# Fitting a nanobody to an acidic face of a Xanthomonas immunity protein

How do you bind a surface crowded with carboxylates? On this Immunity protein 35 domain-containing protein from Xanthomonas, aspartates and glutamates lie among uncharged strand residues and fill the nearby loops. A binder has to compensate for the water it strips from them. All structures and binding effects described here are predicted by computation, not measured.

Target sequence: MDDILKSLRADVDNQESDDGYFSLGFLIDQERAGLPYNIGLCRDEIEDPGCLYIEADDQIHGFATRRARYAFNGNVLAIELLDDHVFHWTGSKVVKIIVPEGQAQQVAACVASMFSGIGG

Starting nanobody: EVQLVESGGRLVRTGGSLRLSCAASGRTRGLHKMGWFRQAPGKEREVVAAIKMILSIPWHADFVKGRFTISRDNAKNTVYLQMNSLKPEDTAVYYCAAPGPGRPDIADARYWGQGTQVTVSS

Numbering runs sequentially along each chain, with no antibody scheme. Each variant is compared with the parent sequence, meaning the best design up to that point.

## CDR3 and the region around target Gln59

With arginine in place of Gly102 in CDR3, predicted binding is about the same. The glycine only grazes target Asp48, whereas arginine lies against it and forms a salt bridge. Desolvating the pair and ordering a long side chain may cost as much as the bridge returns, and the replacement is left out.

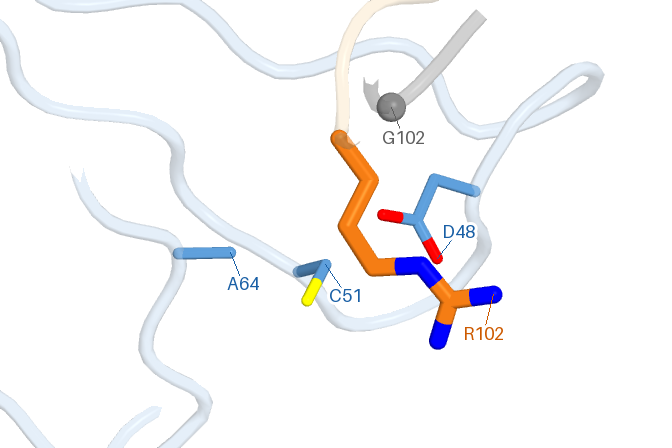
Arginine (orange) in place of binder Gly102 (gray), with target Asp48, Cys51 and Ala64 in blue. The close-ups each come from a single predicted structure, whose polar contacts are dashed; the discussion ignores those that don't recur across predictions.

Arginine in place of Lys33 in CDR1 makes the modelled interaction stronger. Both side chains form a salt bridge with target Glu55 and a hydrogen bond to target Gln59, but arginine also packs against that glutamine. Its broad guanidinium group probably fits the space better while supplying the same charge. This variant becomes the parent sequence.

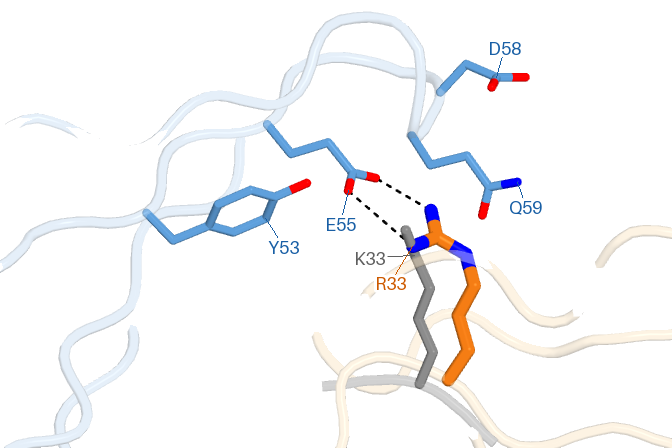
Arginine in place of binder Lys33, beside target Tyr53, Glu55, Asp58 and Gln59.

A variant with alanine in place of Pro99 and proline in place of Gly102 is predicted to bind more tightly. Position 99 has no lasting target contact either way, and Pro102 only brushes target Glu47 and Asp48. Elsewhere, binder Pro101 now meets target Asp44, and binder Arg110 pairs with target Glu47. That suggests a change in how CDR3 sits, though neither replacement can be credited alone. Both are carried forward.

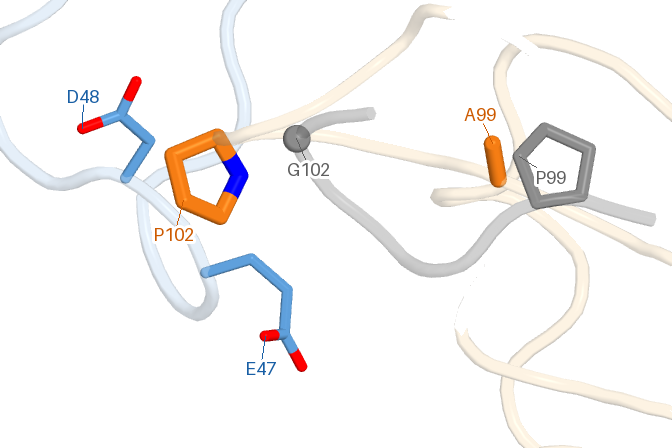
Alanine in place of binder Pro99 and proline in place of Gly102, with target Glu47 and Asp48.

Serine in place of Ile106 leaves predicted binding essentially unchanged. This CDR3 position loses its backbone hydrogen bond to target Gln59, while other contacts come and go, including a regained backbone bond from binder Leu55 to target Asp11. The isoleucine side chain seems to contribute little, but it stays.

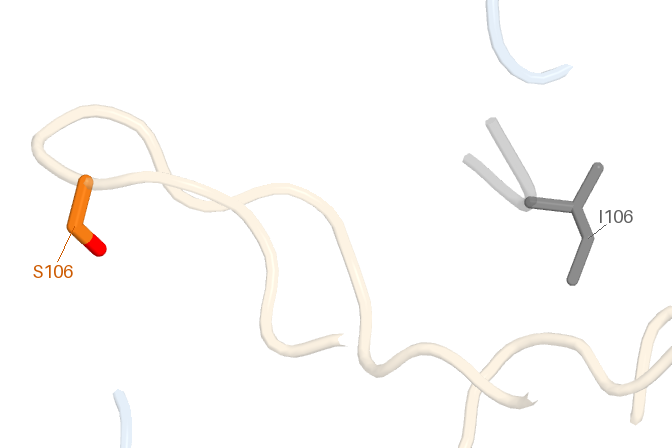
Serine in place of binder Ile106, with the old binder laid onto the new pose and no target residue near enough to draw.

## The target's strands and the acidic loops beside them

Predicted binding is weaker with valine in place of Ile57 and phenylalanine in place of Arg110. In CDR2, the shorter valine hardly reaches target Asn38, against which isoleucine rests. In CDR3, phenylalanine gives up the salt bridge to target Glu47 and finds no steady partner. Either loss could be responsible, and neither replacement is kept.

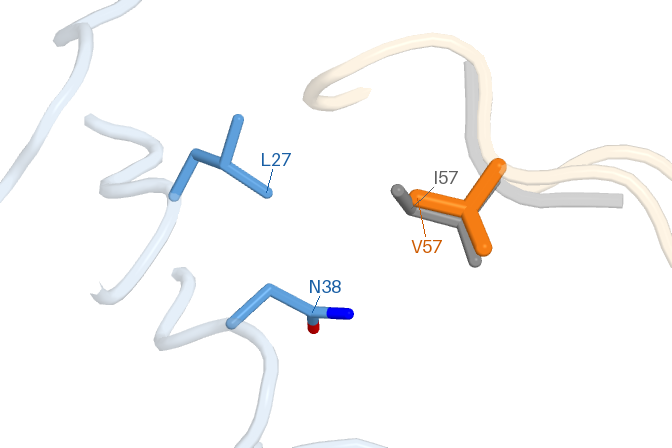
Valine in place of binder Ile57, near target Leu27 and Asn38.

Phenylalanine in place of Arg27 in CDR1 makes little difference to the modelled interaction. On the target, the arginine bonds to the Asp19 backbone, pairs with Asp44 and leans on Ile46, while the ring only packs against Asp19. Small gains elsewhere may compensate, but the contacts do not fully explain this tolerance. The parent sequence keeps Arg27.

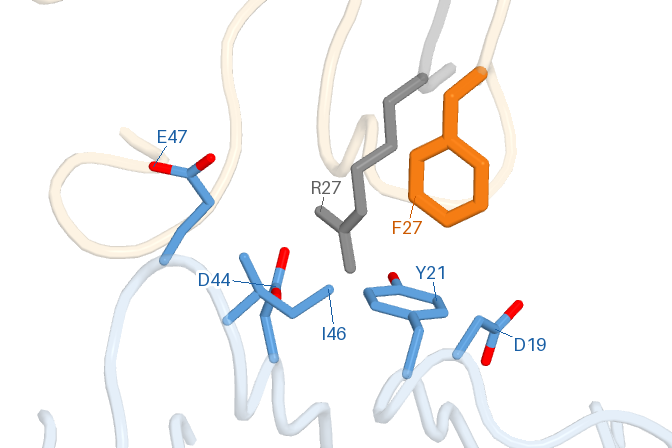
Phenylalanine in place of binder Arg27, with target Asp19, Tyr21, Asp44 and Ile46.

With isoleucine in place of Leu55 in CDR2, the nanobody is predicted to bind more weakly. Leucine lies on the target's strands at Asp11, Gly25 and Phe26. Isoleucine keeps the latter two and adds target Leu27 and Asn38, but leaves Asp11. Branching next to the backbone may suit this spot less well, even though more residues are touched. Leucine is retained.

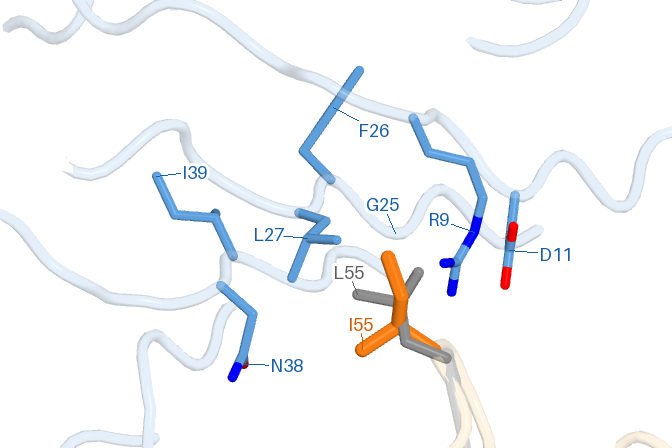
Isoleucine in place of binder Leu55, among target Asp11, Gly25, Phe26, Leu27 and Asn38.

Lysine in place of Gly30 in CDR1 weakens predicted binding. Glycine just skims target Tyr21 and Asp44. Lysine packs against both, forms a salt bridge with Asp44 and bonds to the target's Asp19 backbone. However, binder Arg27 loses those same polar interactions, along with its contact to target Ile46. The lysine appears to crowd out a neighbour, and it is dropped.

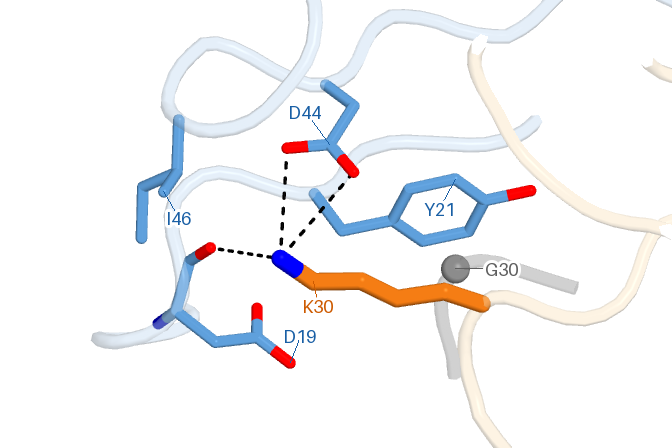
Lysine in place of binder Gly30, with target Asp19, Tyr21, Asp44 and Ile46.

## Around target Glu47 and Tyr53

The modelled interaction holds steady with phenylalanine in place of Tyr111. This CDR3 tyrosine has only a glancing contact with target Glu47, and phenylalanine has no persistent one. The hydroxyl seems unimportant to the interface, and the parent sequence is unchanged.

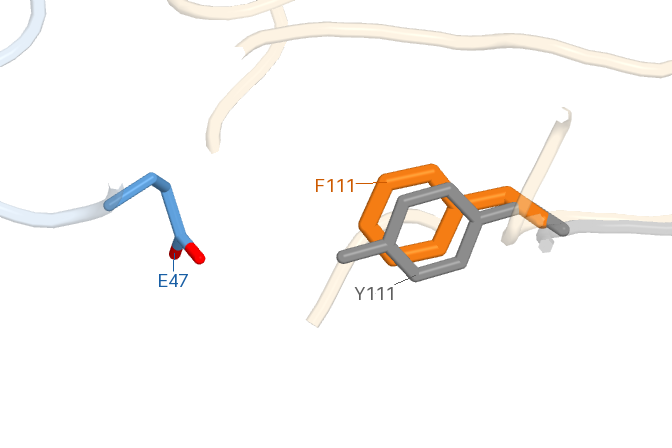
Phenylalanine in place of binder Tyr111, near target Glu47.

Tyrosine in place of His32, together with serine in place of Pro102, gives much the same predicted binding. In CDR1, tyrosine preserves histidine's contact with target Tyr53 and hydrogen bond to target Glu55, and adds packing against Glu55 and target Cys42. Serine hydrogen-bonds to target Glu47 through both backbone and side chain. Those bonds may merely replace bonds to water, and the pair is not adopted.

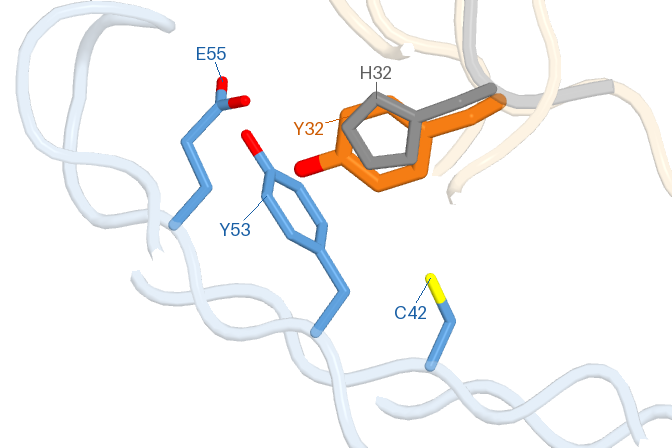
Tyrosine in place of binder His32, beside target Cys42, Tyr53 and Glu55.

## CDR2 and CDR1 along target Asp11 to Leu27

Asparagine in place of Leu55 makes the modelled interaction weaker. It still touches target Asp11 but loses target Gly25 and Phe26. Asparagine branches as leucine does, so the result suggests that this patch also needs nonpolar bulk. Leu55 stays.

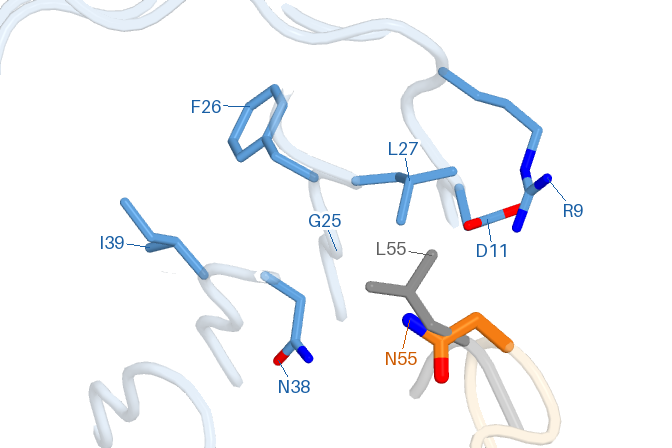
Asparagine in place of binder Leu55, with target Asp11, Gly25, Phe26 and Leu27.

With tyrosine in place of Gly30 and lysine in place of Arg33, predicted binding is far weaker. Where glycine made only faint contact, tyrosine packs against target Asp19 and Tyr21 and hydrogen-bonds to Asp19, while binder Arg27 loses its bond to that residue's backbone. Lysine gives up the packing on target Gln59, undoing an earlier gain. Crowding at position 30 may add to the damage, but the shares cannot be separated. Both are discarded.

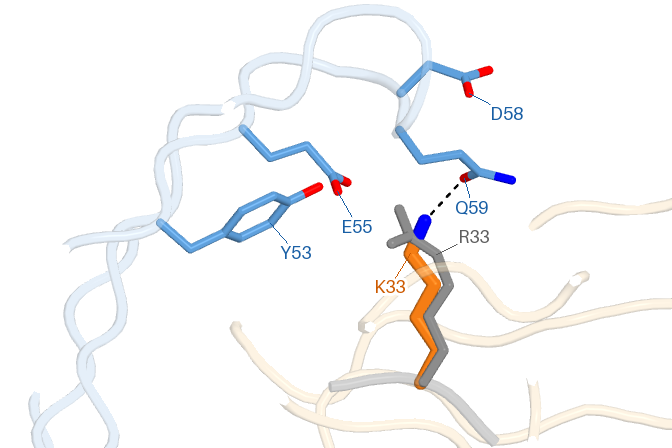
Lysine in place of binder Arg33, beside target Tyr53, Glu55, Asp58 and Gln59.

A variant with valine in place of Arg29 is predicted to bind about as well as the parent sequence. Salt bridges to target Asp13 and Asp19 disappear. Valine keeps the contact with target Tyr21, bonds to it through its own backbone and also touches target Asp18. This looks like an even trade, and Arg29 remains.

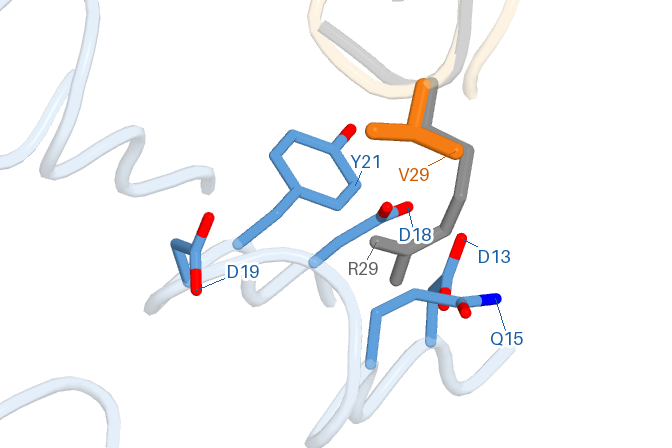
Valine in place of binder Arg29, with target Asp13, Asp18, Asp19 and Tyr21.

Histidine in place of Leu55 weakens the modelled interaction greatly. The ring hydrogen-bonds to target Asp11 and packs against target Phe26 and Leu27, but leaves target Gly25. Neighbouring binder Ile54 shifts onto that glycine and off target Ser23 and Cys42. A rigid, polar ring probably disturbs the seating of CDR2 by more than a hydrogen bond can repay, and it is not kept.

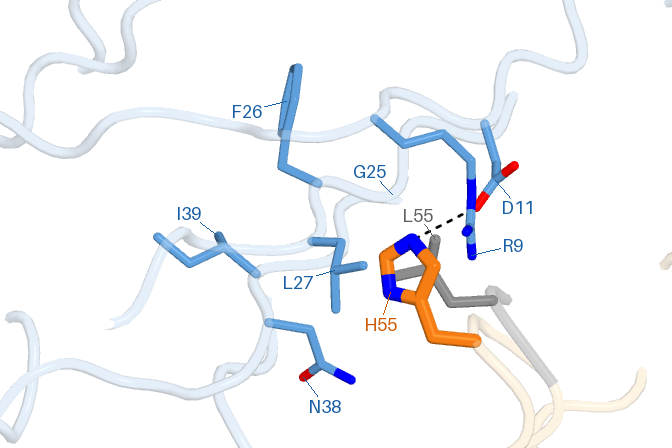
Histidine in place of binder Leu55, among target Asp11, Gly25, Phe26 and Leu27.

## The surface around target Cys42

Predicted binding hardly moves with tyrosine in place of His32 and arginine in place of Pro102. Tyrosine again adds packing against target Cys42 and Glu55. Arginine rests on target Glu47 and Asp48, which proline only brushes, yet forms no salt bridge. The extra contact brings no evident benefit, so the parent sequence stands.

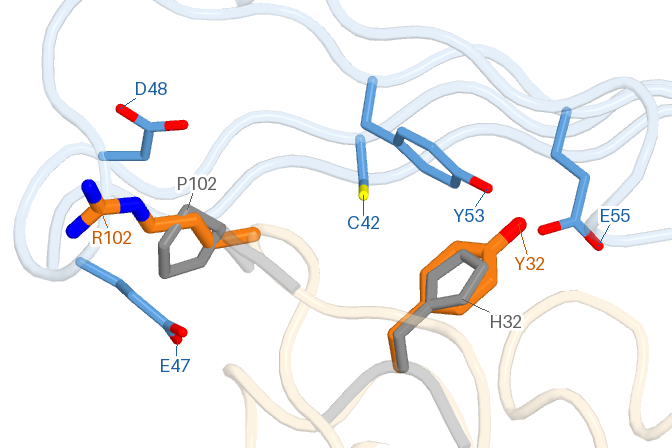
Tyrosine in place of binder His32 and arginine in place of Pro102, with target Cys42, Glu47, Asp48, Tyr53 and Glu55.

With isoleucine in place of Pro101 in CDR3, predicted binding is stronger. Proline packs only against target Asp44, whereas isoleucine also reaches target Cys42 and Tyr53. Covering these less polar strand residues plausibly outweighs the losses elsewhere, which include the Arg33 packing and Ile106 backbone bond from the binder to target Gln59. Binder Leu55 also regains its backbone bond to target Asp11. The replacement is kept.

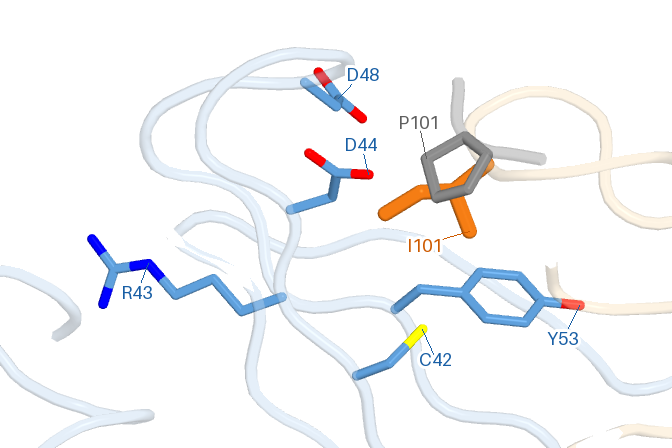
Isoleucine in place of binder Pro101, with target Cys42, Asp44 and Tyr53.

## The interface as a whole

The best design carries Arg33, Ala99, Ile101 and Pro102. It is predicted to bind far more tightly than the starting nanobody, and its interface is modelled with confidence.

Final sequence: EVQLVESGGRLVRTGGSLRLSCAASGRTRGLHRMGWFRQAPGKEREVVAAIKMILSIPWHADFVKGRFTISRDNAKNTVYLQMNSLKPEDTAVYYCAAAGIPRPDIADARYWGQGTQVTVSS

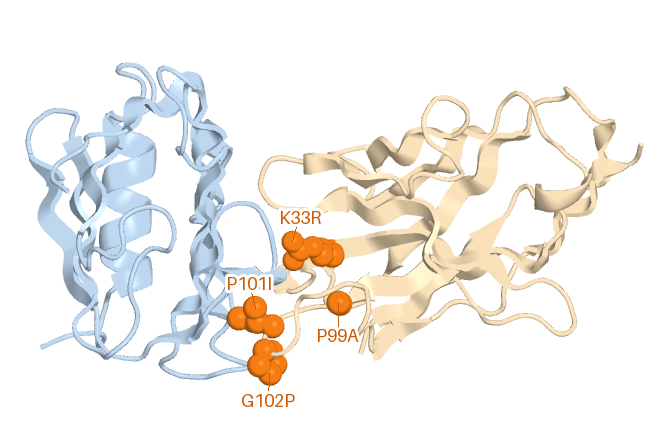
The final complex, with the target pale blue, the binder pale orange and the side chains that differ from the start as orange spheres.

The predictions favor well-fitted aliphatic side chains on the target's strands: leucine at binder position 55 over Gly25 and Phe26, and isoleucine at 101 against Cys42 and Tyr53. They prefer arginine to lysine at 33, facing target Glu55 and Gln59. Binder Lys52 also pairs with Glu55, though it is untested. Binder Ala99 and Pro102 are supported only as a pair, as is keeping Ile57 and Arg110.

The models argue against isoleucine, asparagine or histidine at binder position 55, and for leaving glycine at 30, where larger residues seem to compete with Arg27. Acidic as the target is, added salt bridges from binder positions 30 and 102 bring no predicted gain, and those from 27 or 29 can be traded for packing at little cost. The predictions reward a close fit on the strands more reliably than extra positive charge near the loops.